Engineer: The target is the bacterial protein HicA, and the starting design is a 94-residue minibinder. How does it sit?

Target: MNKRHHKTLSDVYARPVSGSIKWGDIEALFIALGAEVHEREGSRIAVLLKGQKKIFHRPHPRPTTDKGAVNSIRVWLDSLGIRP

Starting design: DEFNEKFSIYVYGILQKLLEVTDMLEEELKKNKSKNKKLKKELKKIMKDLSKIFDYMQGKKFKSEEEIIEFLKEFYKKVRKFNKIKREILEALQ

This is the structural model for those sequences.
């Protein structure tokens, strides 16, 4: 993980929940953590990490990640022991 | 606005669970090599509805109780329709 990945991870854990994280940075973080990222029909993304799968909606046309998604990602990464 | 943040987290959680079910249903329809075009078409319509709800909720700030109530009425109507289609698909795979 580089400095940008570590910043994204910290931002995912920020309080209050961040509304400014770009989805592209979330995907880059997932890949840096060793996740497989698979595109699905209908703007869905399947993320496979540490033997678990989560389905996310890719935001469009906006580049920013919904706060609900950020919260869901934080809860999931925390459950996997992945923290800043 | 603390309420809008909590409400969007709540709605997102439900939507994400629905996405996970759609992924499962898609895989089951592929496995059975089903030629049931009606069921596949219905599932695609639901995925488009979910995508629209996700897009609507991004950055949304509800300004009144009336706006929230109206959204919830339509949101739960979509959830009921989703559950009906889910049952139809699962029954067809039996």
């Amino acid at each position: 993980m580089n400095k940008r990945h570590h910043k994204t991870l910290s931002d995912v854990y920020a309080r209050p929940v961040s509304g400014s994280i770009k989805w592209g940075d979330i995907e880059a973080l997932f890949i840096a953590l060793g996740a497989e990222v698979h595109e699905r029909e209908g703007s869905r993304i399947a993320v496979l990490l540490k033997g678990q799968k989560k389905i996310f909606h890719r935001p469009h046309p906006r580049p920013t990640t919904d706060k609900g998604a950020v919260n869901s990602i934080r809860v999931w990464l925390d459950s996997l022991g992945i923290r800043p | 606005d603390e309420f809008n943040e909590k409400f969007s987290i709540y709605v997102y959680g439900i939507l994400q669970k629905l996405l996970e079910v759609t992924d499962m249903l898609e895989e089951e329809l592929k496995k059975n090599k089903s030629k049931n075009k009606k069921l596949k078409k219905e599932l695609k319509k639901i995925m488009k509805d979910l995508s629209k709800i996700f897009d609507y909720m991004q950055g949304k700030k509800f300004k009144s109780e009336e706006e929230i109530i109206e959204f919830l009425k339509e949101f739960y109507k979509k959830v009921r329709k989703f559950n009906k289609i889910k049952r139809e698909i699962l029954e067809a795979l039996q």

Analyst: The structures and all effects on binding are computed, not measured. Binder helix 1 makes most of the contacts. Its Y12 rests against the target's helical G68, A69 and S72, its Q16 and L19 meet the strand around I55, and its E20, D23 and E26 pair with target lysines and arginines. Binder helix 2 and the following loop reach target E41, R44, H57, R62 and T64.

Engineer: What does E20H do in helix 1?

Analyst: E20 forms a salt bridge with target K54 and lies against I55. The substitution is predicted to strengthen binding, so this mutant becomes the parent. H20 packs against both residues and hydrogen-bonds to the I55 backbone. That fit to the strand may outweigh the loss of this salt bridge and two others.

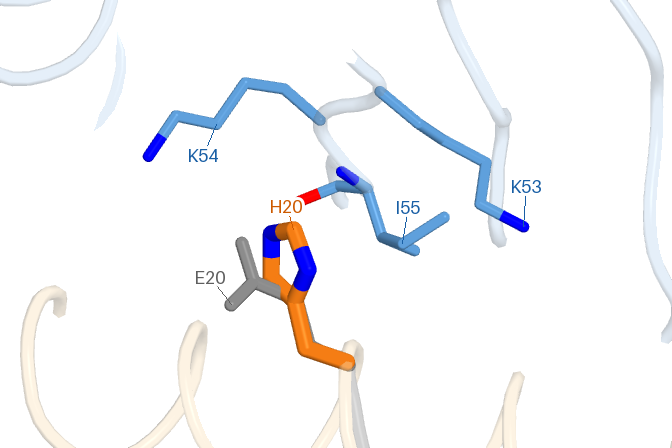
E20H beside target K53, K54 and I55, with the old side chain gray, the new one orange and target residues blue. Here and below, any dashes link polar atoms that lie close in one sampled model; the text counts only contacts that most of the models share.

Engineer: What about I9Q in helix 1, with S51A and F54H in helix 2?

Analyst: I9 touches target N71, S51 grazes G42 and H57, and F54 leans on H57. The modelled interaction gets much weaker. Q9 still meets N71 and A51 contacts H57, while H54 shifts to D66. Making two hydrophobic contacts more polar could be costly, but their effects can't be separated.

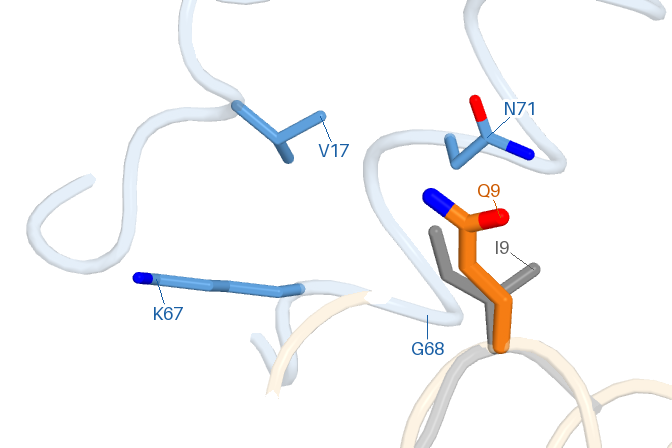
I9Q with target V17, K67, G68 and N71.

Engineer: And Q16E, D23E and M57I together?

Analyst: Q16 hydrogen-bonds to target S72 and the I55 backbone. D23 pairs with R40 and K53 and touches I55, while M57, in helix 2, only brushes D66. This is a poorer predicted binder. E16 and E23 add salt bridges to target K54 and R44, respectively, and I57 stays marginal. E16 loses the backbone bond, possibly because glutamate lacks glutamine's hydrogen-bond donor.

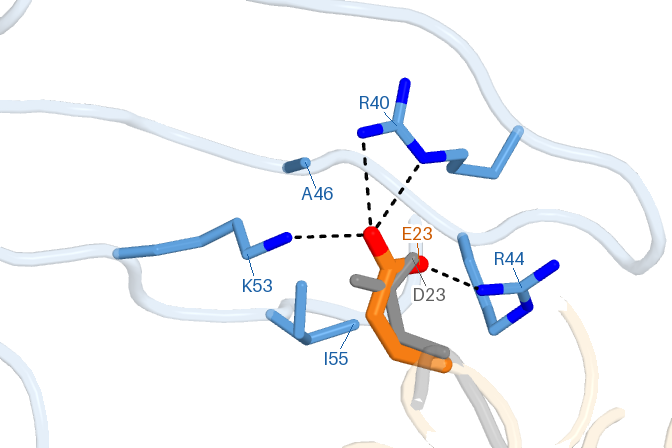
D23E among target R40, R44, A46, K53 and I55.

Engineer: How does Y12A fare alone?

Analyst: Y12 covers target G68, A69 and S72. Predicted binding weakens sharply. A12 reaches only G68, and binder Q16 loses its bond to the I55 backbone. Glycine and alanine leave a shallow surface that a broad ring can cover, so the tyrosine probably helps seat the helix.

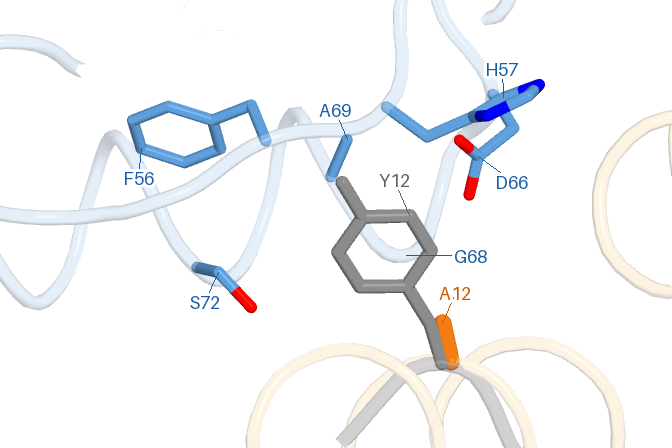
Y12A facing target F56, H57, D66, G68, A69 and S72.

Engineer: What happens with K44M in helix 2?

Analyst: The binder's K44 makes a salt bridge with target E41. The modelled interaction is essentially unchanged, and the parent stays. M44 packs against E41 instead, suggesting that this charge pair is dispensable.

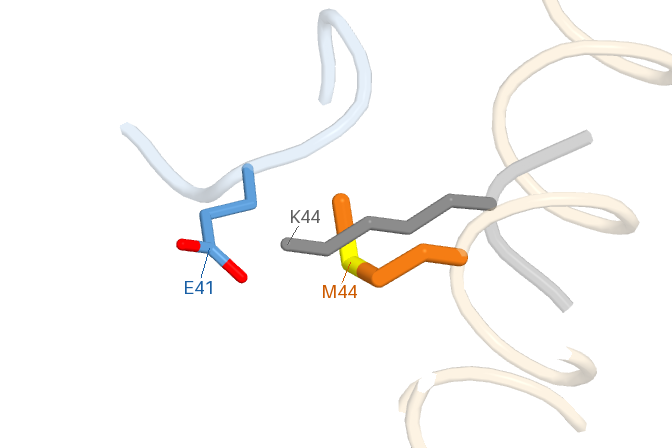
K44M next to target E41.

Engineer: And Q16K?

Analyst: Q16 links the target's I55 backbone and S72 through hydrogen bonds. The mutant is a far poorer predicted binder. It has no reliable modelled placement, so its contacts can't be read. Lysine may be too long for the site, and it brings positive charge toward an already basic surface.

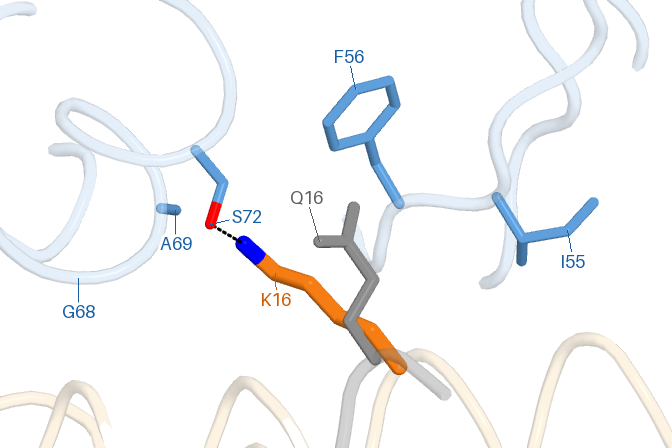
Q16K with target I55, F56, G68, A69 and S72.

Engineer: What comes of Y12N, E27D and F54L?

Analyst: Y12 spans the target's G68, A69 and S72, E27 in helix 1 skims K53, and F54 contacts H57. Together the substitutions are predicted to weaken binding greatly. N12 touches G68 and hydrogen-bonds to D66, D27 has no lasting contact, and L54 keeps H57. Binder Q16 and H20 each lose a hydrogen bond. Given Y12A, the missing ring is a likely contributor.

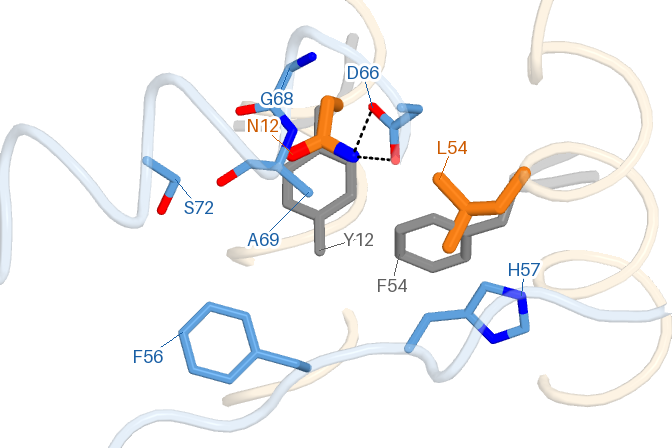
Y12N and F54L near target F56, H57, D66, G68, A69 and S72.

Engineer: How about E5H and E26K in helix 1, plus D55T in helix 2?

Analyst: E5 rests on target V17, E26 pairs with R44 while sitting near the like-charged E41, and D55 hydrogen-bonds to H57. The modelled interaction becomes far weaker. No dependable arrangement emerges, so contacts offer no explanation. Removing three acids and adding a lysine plausibly suits this basic surface poorly.

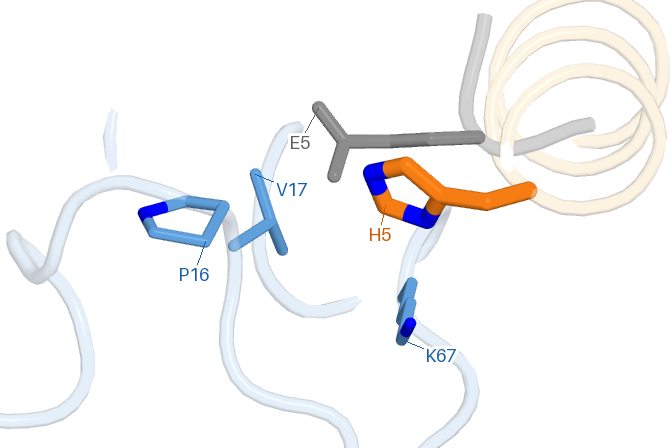
E5H beside target P16, V17 and K67.

Engineer: Suppose D23E comes with E26M and F54L?

Analyst: D23 contacts target R40, K53 and I55, E26 pairs with R44, and F54 lies against H57. Predicted binding gets weaker. E23 adds a salt bridge to R44, M26 loses steady contact, and L54 still meets H57. Both mutants containing E23 fall behind, though neither isolates it.

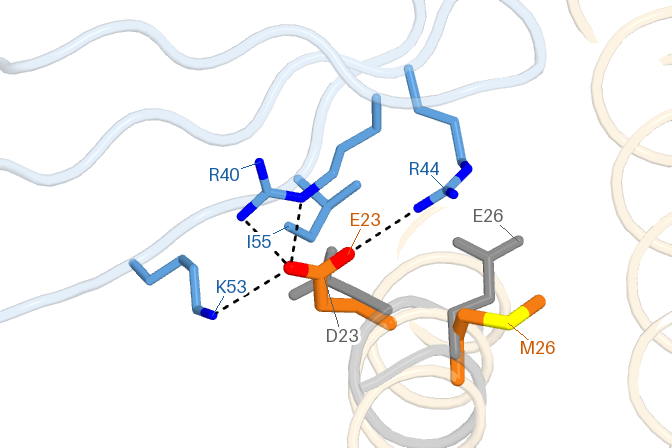
D23E and E26M with target R40, R44, K53 and I55.

Engineer: What do H20F, E26D and S51T do?

Analyst: H20 packs against target K54 and I55 and bonds to the I55 backbone. E26 reaches R44, and S51 is only just within reach of G42 and H57. The combination is predicted to weaken binding. F20 lies against K53 and I55, but its ring cannot hydrogen-bond. D26 loses R44, while T51 contacts H57. Either lost polar interaction could matter.

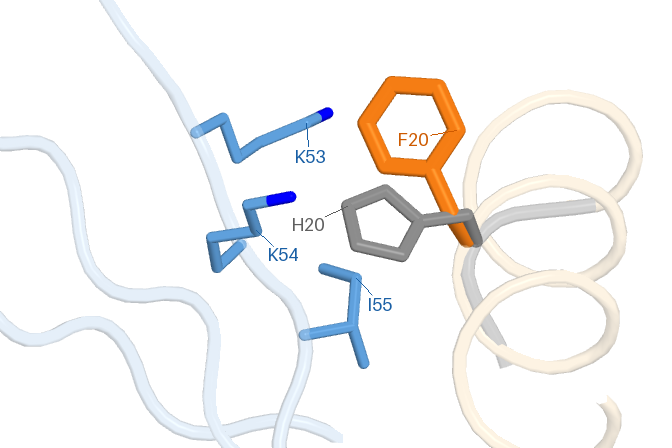
H20F against target K53, K54 and I55.

Engineer: And H20D by itself?

Analyst: H20 supplies packing on target K54 and I55, plus the backbone bond. The result is a poorer predicted binder. D20 keeps a bond to that backbone and forms a salt bridge with K54, but loses the packing, and binder Q16 lets go of S72. Histidine's advantage seems to lie in combining a ring with hydrogen bonding.

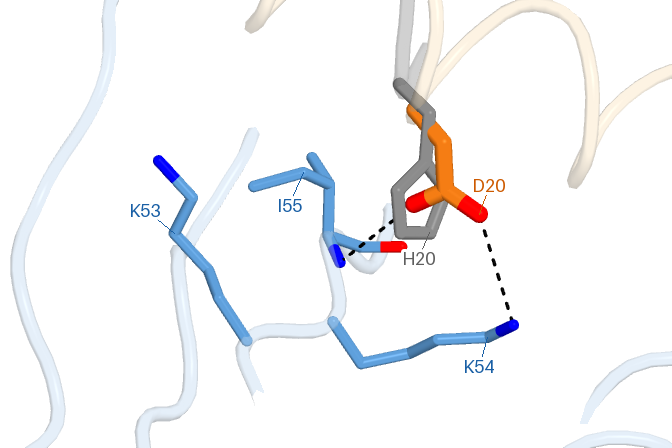
H20D alongside target K53, K54 and I55.

Engineer: What if H20F and E26D accompany F54V?

Analyst: In the parent, H20 engages target K54 and I55, E26 pairs with R44, and F54 touches H57. The modelled interaction weakens. F20 contacts only K53, D26 has no steady partner, and V54 retains H57. Binder L19 also loses target R44, F56 and H57, which suggests helix 1 sits less snugly.

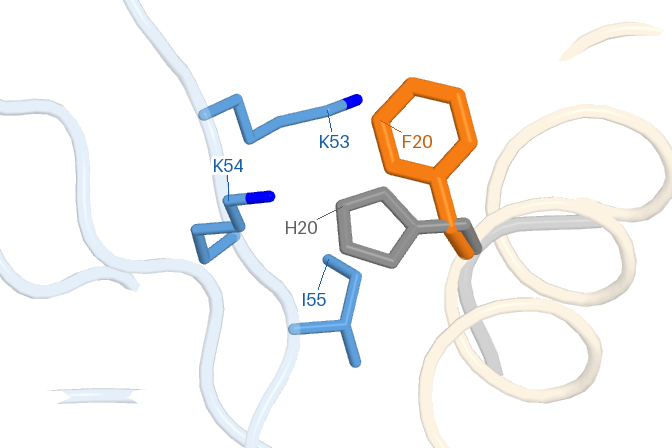
H20F near target K53, K54 and I55.

Engineer: How do L15F, F54V and Q58N fare together?

Analyst: L15, in helix 1, has no consistent target contact, and F54 rests on H57. Q58, in the loop, touches target R62 and hydrogen-bonds to both the side chain and backbone of T64. This mutant is a better predicted binder and becomes the parent. F15 now packs against H57, as does binder D55, while V54 merely grazes D66. N58 keeps the T64 backbone bond and contacts D66. The new ring may take over from the old one, but no substitution can be credited alone.

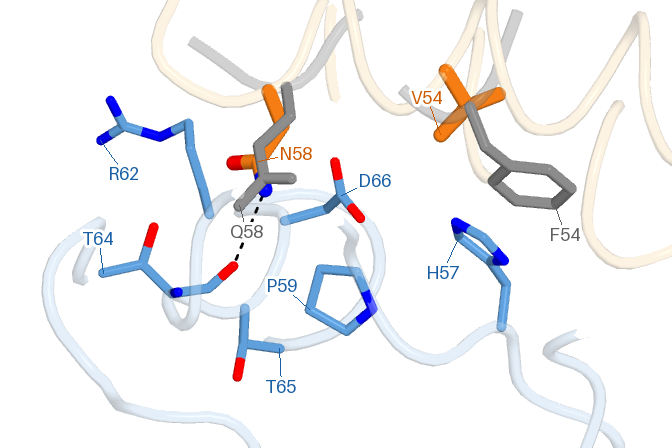
Q58N and F54V with target H57, P59, R62, T64, T65 and D66.

Engineer: What about K40Y in helix 2?

Analyst: The binder's K40 makes no lasting contact with the target. Predicted binding stays about level, so the substitution isn't kept. Y40 only brushes target E41, probably too peripheral a contact to matter.

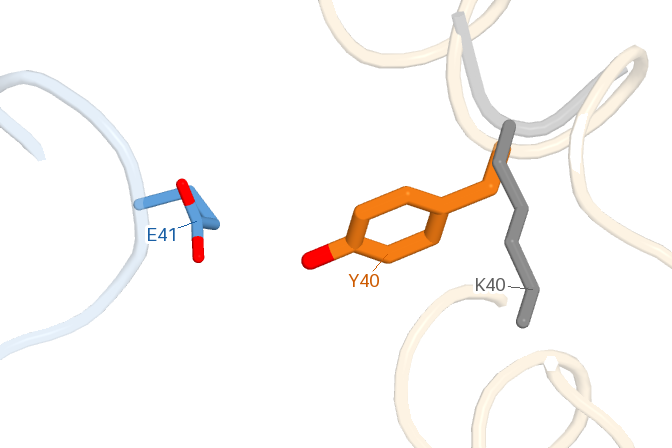
K40Y near target E41.

Engineer: And S8V, E26D and E27I, all in helix 1?

Analyst: S8 skims target K67 and G68, E26 pairs with R44, and E27 lightly touches K53. The modelled interaction hardly changes, and the parent remains. V8 stays marginal and I27 loses contact. Here D26 keeps the R44 salt bridge, though close to target E41, so the shorter acid appears tolerable in this setting.

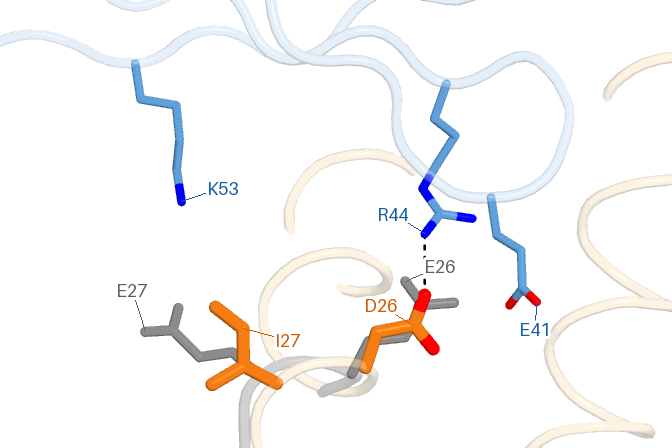
E26D and E27I with target E41, R44 and K53.

Engineer: What does S8A do?

Analyst: S8 sits at the fringe of target K67 and G68. The mutant is neither a better nor a poorer predicted binder, and it isn't carried forward. A8 makes the same faint contacts, so the hydroxyl seems to add little.

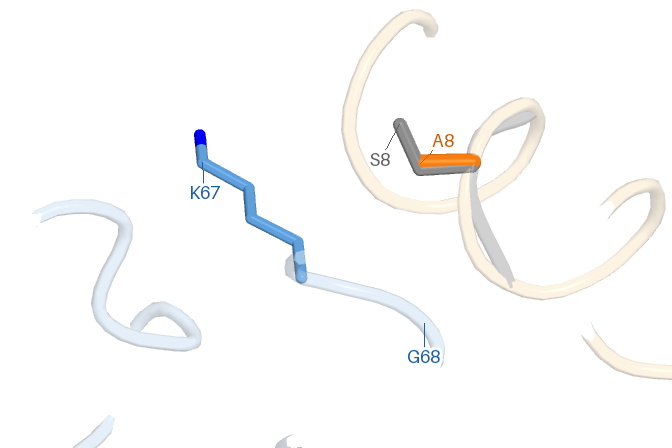
S8A beside target K67 and G68.

Engineer: Which design comes out best overall?

Analyst: The one carrying L15F, E20H, F54V and Q58N. It is a better predicted binder than the start, with a confidently modelled interface.

Final design: DEFNEKFSIYVYGIFQKLLHVTDMLEEELKKNKSKNKKLKKELKKIMKDLSKIVDYMNGKKFKSEEEIIEFLKEFYKKVRKFNKIKREILEALQ

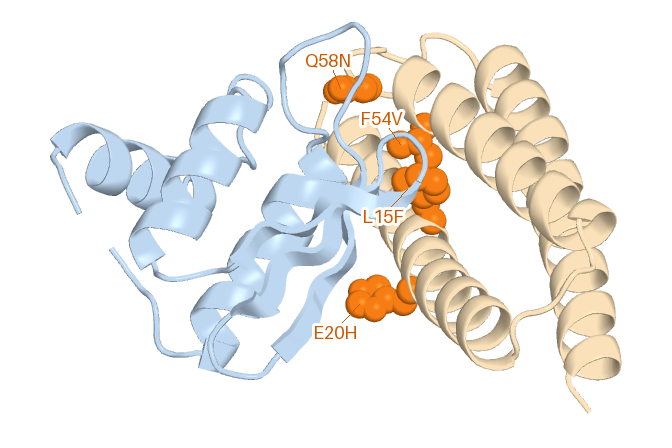
The final complex, with the target pale blue, the binder pale orange and side chains that differ from the start as orange spheres.

Engineer: So what does HicA want from a binder?

Analyst: The predictions favor a helix with a broad ring at position 12 over target G68 and A69, a neutral amide at 16 bonding to S72 and the I55 backbone, and histidine at 20 both packing and hydrogen-bonding along the strand. These positions have the clearest support from single substitutions.

Around them, the best model has binder L19 against target R44, I55 and F56, and the acids D23 and E26 facing R40, K53 and R44. Binder F15 and D55 meet target H57, and N58 bonds to the T64 backbone, though their individual contributions are unresolved. Binder positions 8, 40 and 44 tolerate the replacements tried.

The predictions argue against shrinking Y12, putting lysine at 16, or using an acid at 20. Mutants with phenylalanine at 20, glutamate at 16 or 23, or several acids removed also fare worse, although each has multiple substitutions. Extra salt bridges are a poor guide here: close packing and hydrogen bonds to the target's strand appear to matter more.